# Substitutions in a minibinder against UPF0102 protein FJW86_11510

A phenylalanine on a target loop, lying against both a helix and a strand of the binder, was the most distinctive residue of this site. The target was UPF0102 protein FJW86_11510 from Actinomycetota, and the binder was a 65-residue miniprotein. Nothing here was measured: the structures were predicted, and each substitution's effect was inferred from how the model rated the interface.

Target sequence: MGVGHVPPGTVRGQRPRPHVQGRQHRGAHKPQPMTSDARRRLGASGEDFAAAWYLERGYDLLDRNWRCNDGELDLVLGARRLVVFCEVKTRRSAAFGAPFEAVTFTKQRKLRTLAMRWLDAHPRRGINLRFDVASVYAPRGEQPTIEVIEAAF

Starting binder: MSEIEKQVKDLVERLSKIPGVEAYAEVLDDKNGDEVGEVFIRLPSGTIFMAKLSKDLEWSLTQIQ

A model of the two together, with the target as the first chain:
Amino acid sequence: MGVGHVPPGTVRGQRPRPHVQGRQHRGAHKPQPMTSDARRRLGASGEDFAAAWYLERGYDLLDRNWRCNDGELDLVLGARRLVVFCEVKTRRSAAFGAPFEAVTFTKQRKLRTLAMRWLDAHPRRGINLRFDVASVYAPRGEQPTIEVIEAAF
Amino acid sequence: MSEIEKQVKDLVERLSKIPGVEAYAEVLDDKNGDEVGEVFIRLPSGTIFMAKLSKDLEWSLTQIQ
């Protein structure tokens, strides 16, 4: 059988798989530092740093600053059978006081509601959802750092 | 320390002295790059407010729970 090597390589160009750590585990994921490429983007917004963090890990940026009547989604990222909704917080200083659980719960509900609105507008099949939080600490005169908590809730 | 940071810190400190009241605040950049303050306040009843300090040093108060 000399001519069985038929199918054309219809592989769409190389797309590295996202490094989706914590995919098997829910909850806390250890912080990951910003890549050196992302750090060299001095002056970029916190959302730019967060988007770069995902792009360098093989995610696709599906949407950014998407607005509806209920609010705004900061970043919407895609991977194989996965859509990630990421809230980005850009802090200039440390927080004051200790966070209490109800604050976290309220933010989670809002993000879930916005995600459902986005999915209504962008229908997809057989997908998993993930909700991330990216905290960018960008003090004046210092290089920003980023902490991403994958599957934060 | 910015004026927003000073006012936010002061509010959290005052609220935290009230029995049964919890306060938490962050100083953030908004989408325009302007500094804003967000103070979350939980009353003994469980009611939660968010007090926002704008870049123009104007407070607004919203019940969020």

The binder's first helix touched target Phe96, and its first strand made backbone hydrogen bonds with target Thr90, Arg92 and Phe96. Other binder side chains gathered around target Phe100. Each candidate added substitutions to the working design, meaning the best binder so far, and was compared with it.

Candidate 1. E26D+F40H was about as likely to bind as the starting design, by the model. Binder Asp26 kept the salt bridge to target Lys89 but lost the one to Lys107, while His40 touched target Phe100 without reaching Val103 or Lys107. Those contacts seemed dispensable, although new ones elsewhere may have compensated. The working design stayed unchanged.

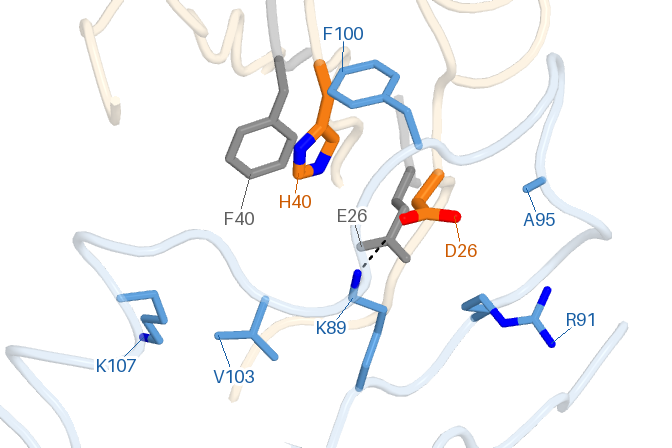
E26D+F40H, with old side chains in gray, new ones in orange and target residues, including Lys89, Phe100 and Lys107, in blue. Dashes in these pictures mark polar contacts in a single prediction; a bond that most other predictions lack is treated as absent in the text.

Candidate 2. Y24V+R42Y made binding far less likely in the model and was dropped. Binder Tyr24 had lain along target Ala95 and Gly97 through Phe100, and Arg42 against that same phenylalanine. No reliable pose emerged. A small valine may have left the loop uncovered, but either substitution could have been responsible.

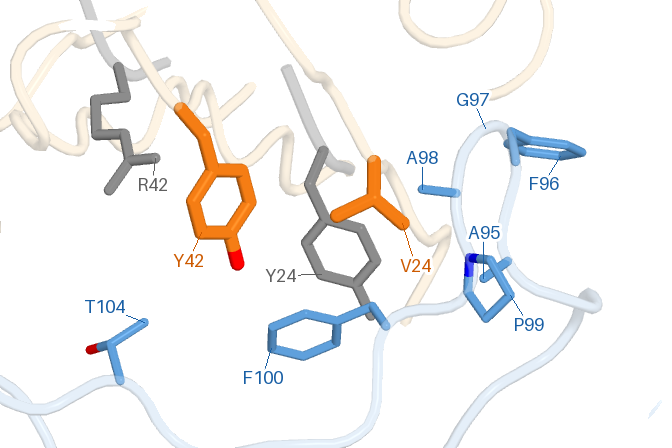
Y24V+R42Y beside the target loop from Ala95 to Phe100.

Candidate 3. A25I+L28E was far less likely to bind, by the model, and was discarded. Binder Ala25 had touched target Phe96 and hydrogen-bonded to its backbone, while Leu28 had rested on target Lys89 and Arg91. The candidate could not be placed confidently, leaving crowding by isoleucine and loss of leucine's nonpolar surface as possible explanations.

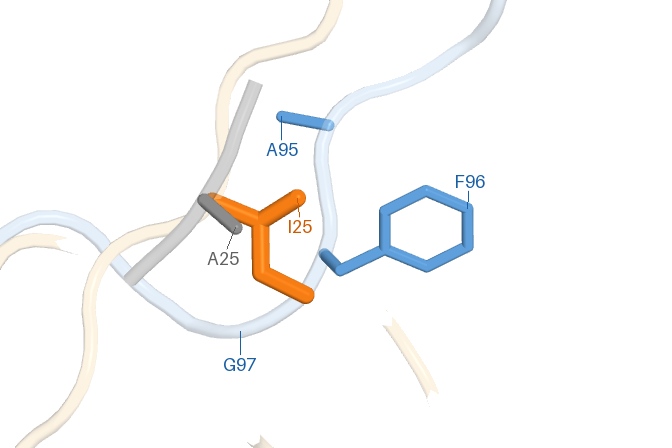
A25I laid onto the earlier pose, near target Ala95, Phe96 and Gly97.

Candidate 4. E22A+E26D left the modelled likelihood of binding essentially unchanged and was not adopted. Binder Ala22 still touched target Phe100, suggesting that this contact needed no acid. Binder Asp26 formed salt bridges with target Lys89 and Arg91 instead of Lys89 and Lys107, so the shorter side chain still found positive partners.

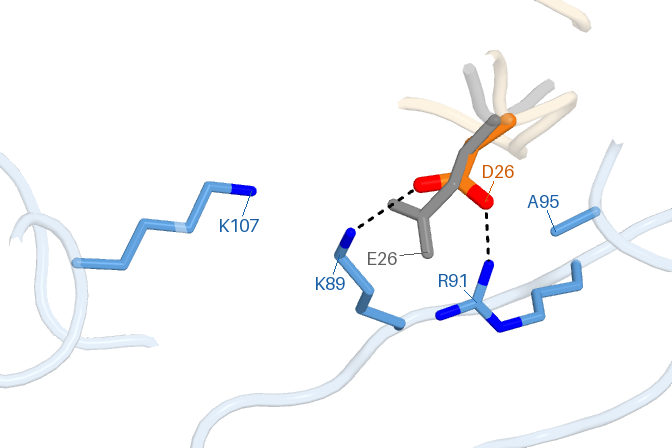
E26D among target Lys89, Arg91 and Lys107.

Candidate 5. With E22L+R42K, the model found binding neither more nor less likely, and the working design stood. Binder Leu22 and Lys42 both lay against target Phe100, as their predecessors had. Each offered a stretch of hydrocarbon, which may have been all the ring needed.

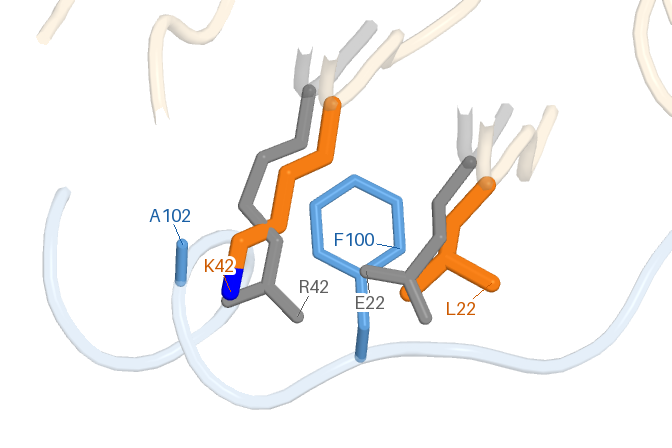
E22L+R42K next to target Phe100 and Ala102.

Candidate 6. L28M+D29E made no appreciable difference to predicted binding and was not kept. Binder Met28, flexible and nonpolar, took over leucine's contacts with target Lys89 and Arg91. Binder Glu29 preserved aspartate's backbone hydrogen bond to target Thr90 and its salt bridge to Arg92, consistent with two conservative changes.

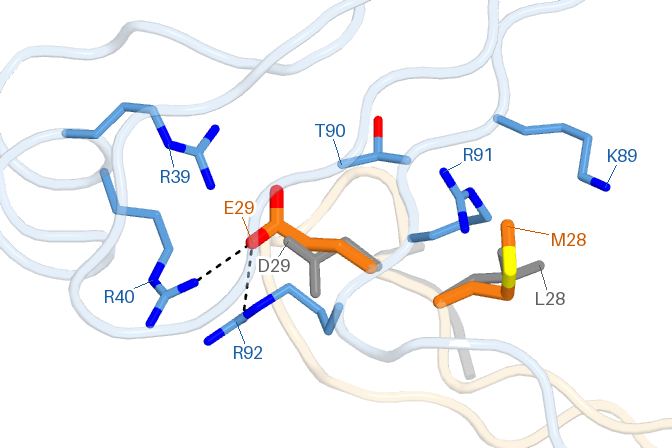
L28M+D29E along target Lys89 through Arg92.

Candidate 7. E5N+L28F was less likely to bind, according to the model, and was set aside. Binder Glu5 had touched target Phe96, and Leu28 had touched target Lys89 and Arg91. The new pose was uncertain. A rigid ring may have fitted those long side chains less well than leucine or methionine, though asparagine could also have unsettled the helix.

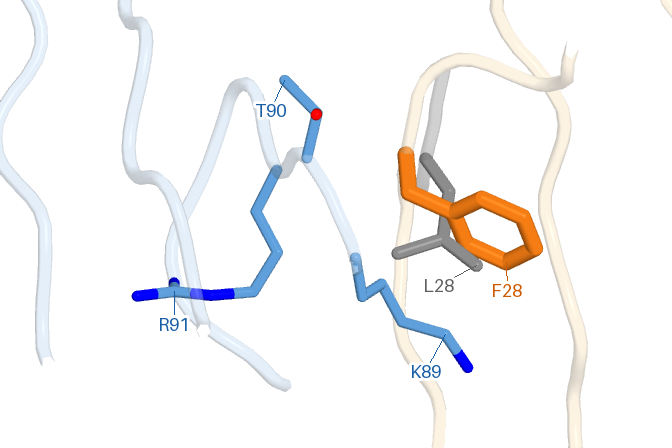
L28F beside target Lys89, Thr90 and Arg91.

Candidate 8. E22A+L28D lowered the modelled likelihood of binding and was rejected. There was no dependable pose to inspect, but E22A had been tolerated in candidate 4, which pointed toward L28D. Despite the positive charges on target Lys89 and Arg91, binder position 28 apparently needed to pack against their hydrocarbon stems.

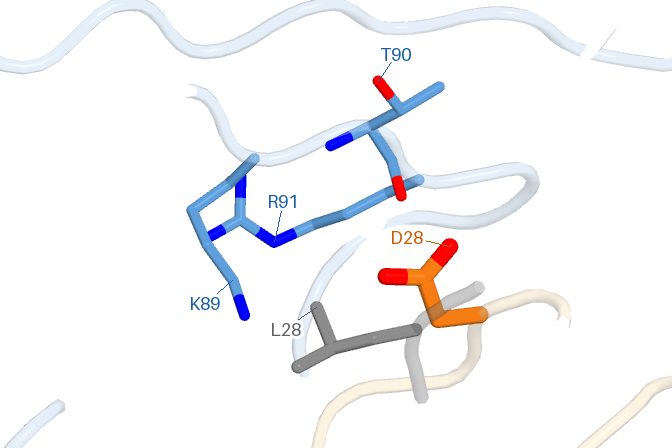
L28D with target Lys89, Thr90 and Arg91.

Candidate 9. For K9R+E26K, binding was far less likely by the model, and the pair was dropped. Binder Lys9 had touched target Phe96, while Glu26 had paired with target Lys89 and Lys107. No trustworthy arrangement was predicted. Repulsion from placing a lysine among lysines seemed a likelier cause than the mild change in the helix.

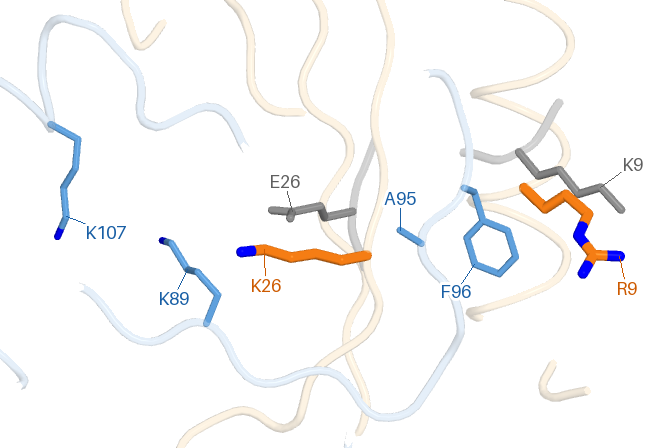
K9R+E26K near target Lys89, Phe96 and Lys107.

Candidate 10. V12E+D29S sharply reduced the predicted chance of binding and went no further. Binder Val12 had packed against target Phe96, and Asp29 had engaged target Thr90 and Arg92. A charge beside the phenyl ring could have been costly, but without a reliable pose its effect could not be separated from serine's.

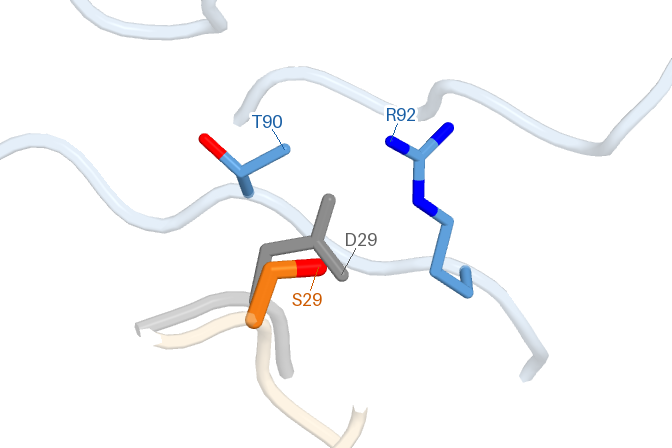
D29S laid onto the earlier pose, beside target Thr90 and Arg92.

Candidate 11. E5V+F40E was judged far less likely to bind, so the starting sequence remained the working design. Binder Glu5 had met target Phe96, and Phe40 had covered target Phe100, Val103 and Lys107. The model could not settle on a placement. Glutamate plausibly suited that largely nonpolar patch poorly, although E5V may have contributed.

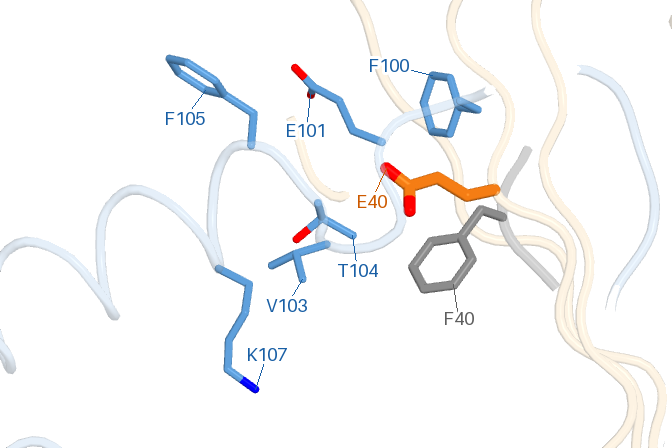
F40E near target Phe100, Val103 and Lys107.

Candidate 12. A25G+D29E was far more likely to bind, by the model, and became the working design. Binder Gly25 gave up alanine's packing against target Phe96 but kept the backbone hydrogen bond. Binder Glu29 retained its contacts with target Thr90 and Arg92, and that arginine gained a hydrogen bond to the backbone of binder Gly33 and a salt bridge to Glu35. Removing a methyl group may have let the strand settle better. D29E had changed little in candidate 6, hinting at glycine or the combination, but neither substitution was tested alone.

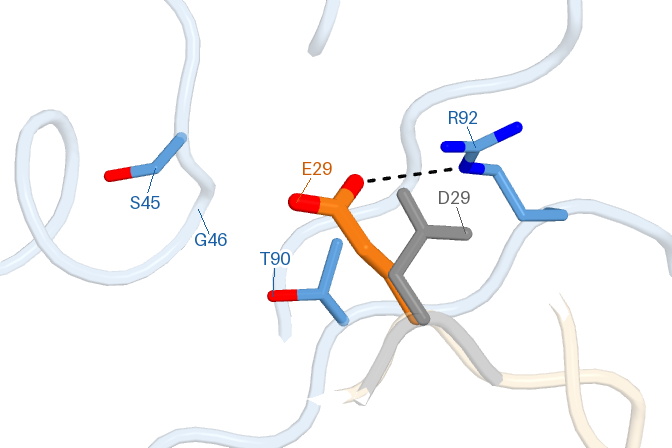
D29E among target Ser45, Gly46, Thr90 and Arg92.

Candidate 13. E29M+R42L came out level with the new working design in predicted binding and was not retained. Binder Met29 lost the salt bridge to target Arg92 but kept the packing and the backbone bond to Thr90. Binder Leu42 still met target Phe100. Neither charge appeared essential in this background.

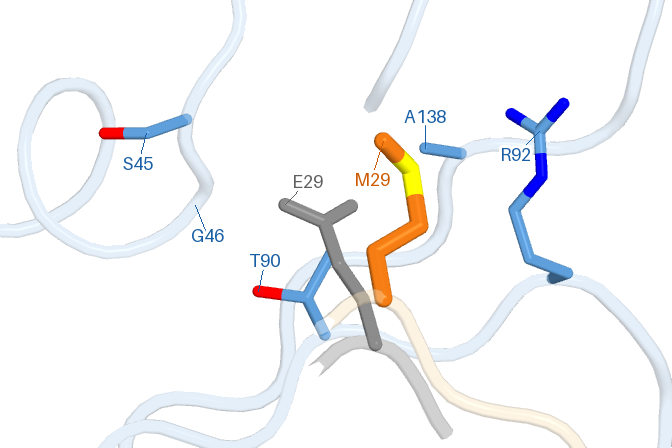
E29M beside target Ser45, Gly46, Thr90 and Arg92.

Candidate 14. E22Q+G33Q made binding more likely in the model, and both substitutions were carried forward. Binder Gln22 touched target Phe100 as glutamate had. Binder Gln33 kept glycine's backbone bond to target Arg92, while adding a hydrogen bond to the backbone of target Gly43 and packing against Ser45. Binder Glu29 also gained a hydrogen bond to the backbone of target Gly46. This wider footprint suggested G33Q as the main contributor, though it was not isolated.

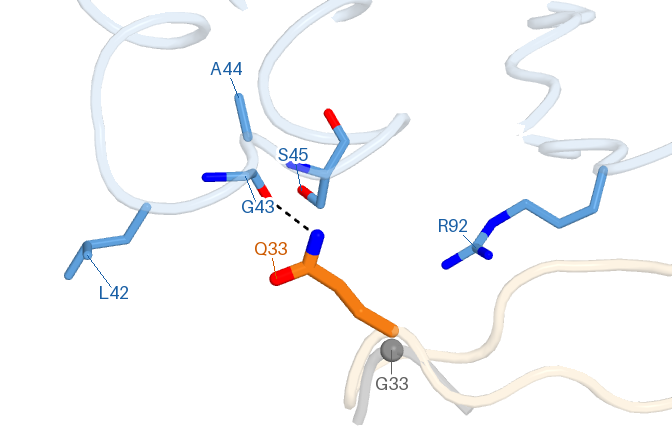
G33Q near target Gly43, Ser45 and Arg92.

Candidate 15. E35W+F40Y was much less likely to bind, by the model, and was discarded. Binder Glu35 had formed salt bridges with target Arg92 and Arg140, whereas Trp35 only grazed target Lys110. Binder Tyr40 kept target Phe100 and Val103 and added Thr106 and Lys107. The binder shifted, however, with Val27 exchanging its backbone partner from target Arg92 to Ala94, as though the strand had slipped.

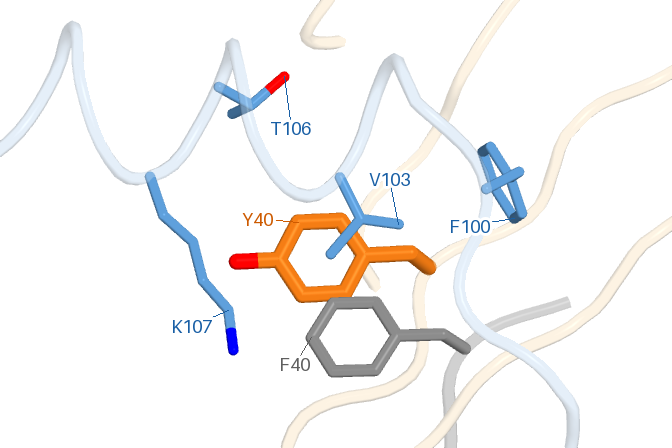
F40Y with target Phe100, Val103, Thr106 and Lys107.

Candidate 16. S16Q+E35W left modelled binding far less likely and was rejected. Binder Ser16 had made no consistent contact, and Gln16 merely brushed target Gly97. Binder Trp35 again forfeited both arginine salt bridges, and the same slip followed. As the substitution shared with candidate 15, E35W was the probable cause, implying that the glutamate helped hold the strands in register.

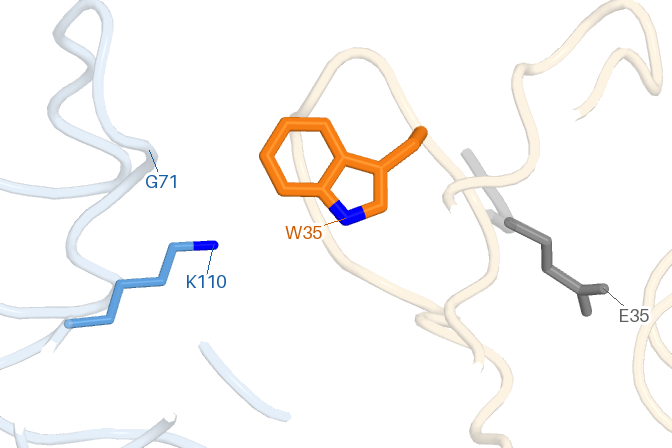
E35W near target Gly71 and Lys110, with the old binder laid onto the new pose.

Candidate 17. With V12L+E26Q, the predicted likelihood of binding fell steeply, and the working design stood. Binder Leu12 still touched target Phe96, but Gln26 lost the salt bridge to target Lys89 and made only glancing contacts. Together with the aspartate and lysine candidates, this suggested a need for negative charge there, though leucine's extra bulk could also have mattered.

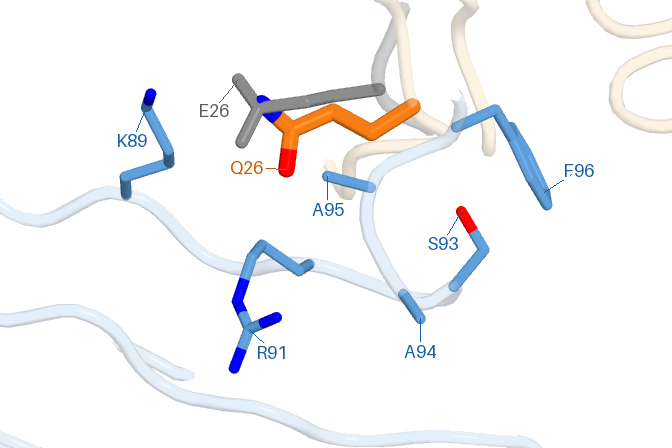
E26Q near target Lys89, Arg91 and Ser93 through Phe96.

The best design was candidate 14, carrying E22Q+A25G+D29E+G33Q. Its interface was confidently predicted, and by the model it was far more likely to bind than the starting design.

Final binder: MSEIEKQVKDLVERLSKIPGVQAYGEVLEDKNQDEVGEVFIRLPSGTIFMAKLSKDLEWSLTQIQ

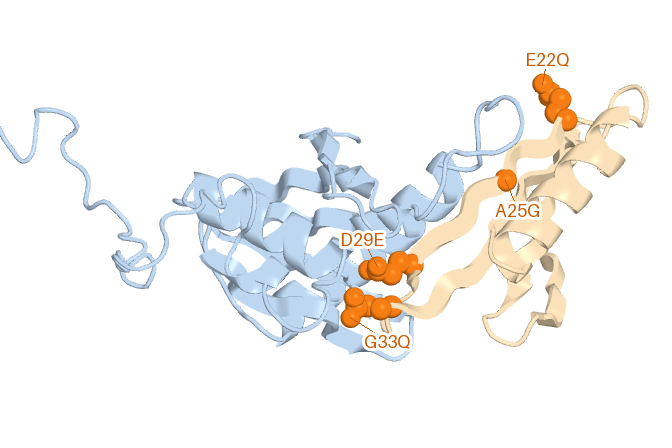
The final complex, with the target in pale blue, the binder in pale orange and side chains that differ from the start as orange spheres.

Because substitutions came in pairs, preferences at single positions remained inferences. The predictions favored a binder strand whose positions 25, 27 and 29 bonded to the backbone of target Phe96, Arg92 and Thr90. Along that strand they favored tyrosine at 24, glycine at 25, an acid at 26 facing target Lys89, and leucine or methionine at 28. Beyond it, they favored binder Gln33 reaching target Gly43, Glu35 pairing with target Arg92 and Arg140, Val12 against target Phe96, and a ring at 40 against target Phe100. Binder positions 22, 29 and 42 accepted both charged and nonpolar side chains.

The changes to avoid in the binder, by the same predictions, were neutralizing or reversing the charge at 26, putting an acid or a ring at 28, and placing tryptophan at 35. With less certainty, they also disfavored a small residue at 24, bulk at 25, and acids at 12 or 40 beside the target's phenylalanines.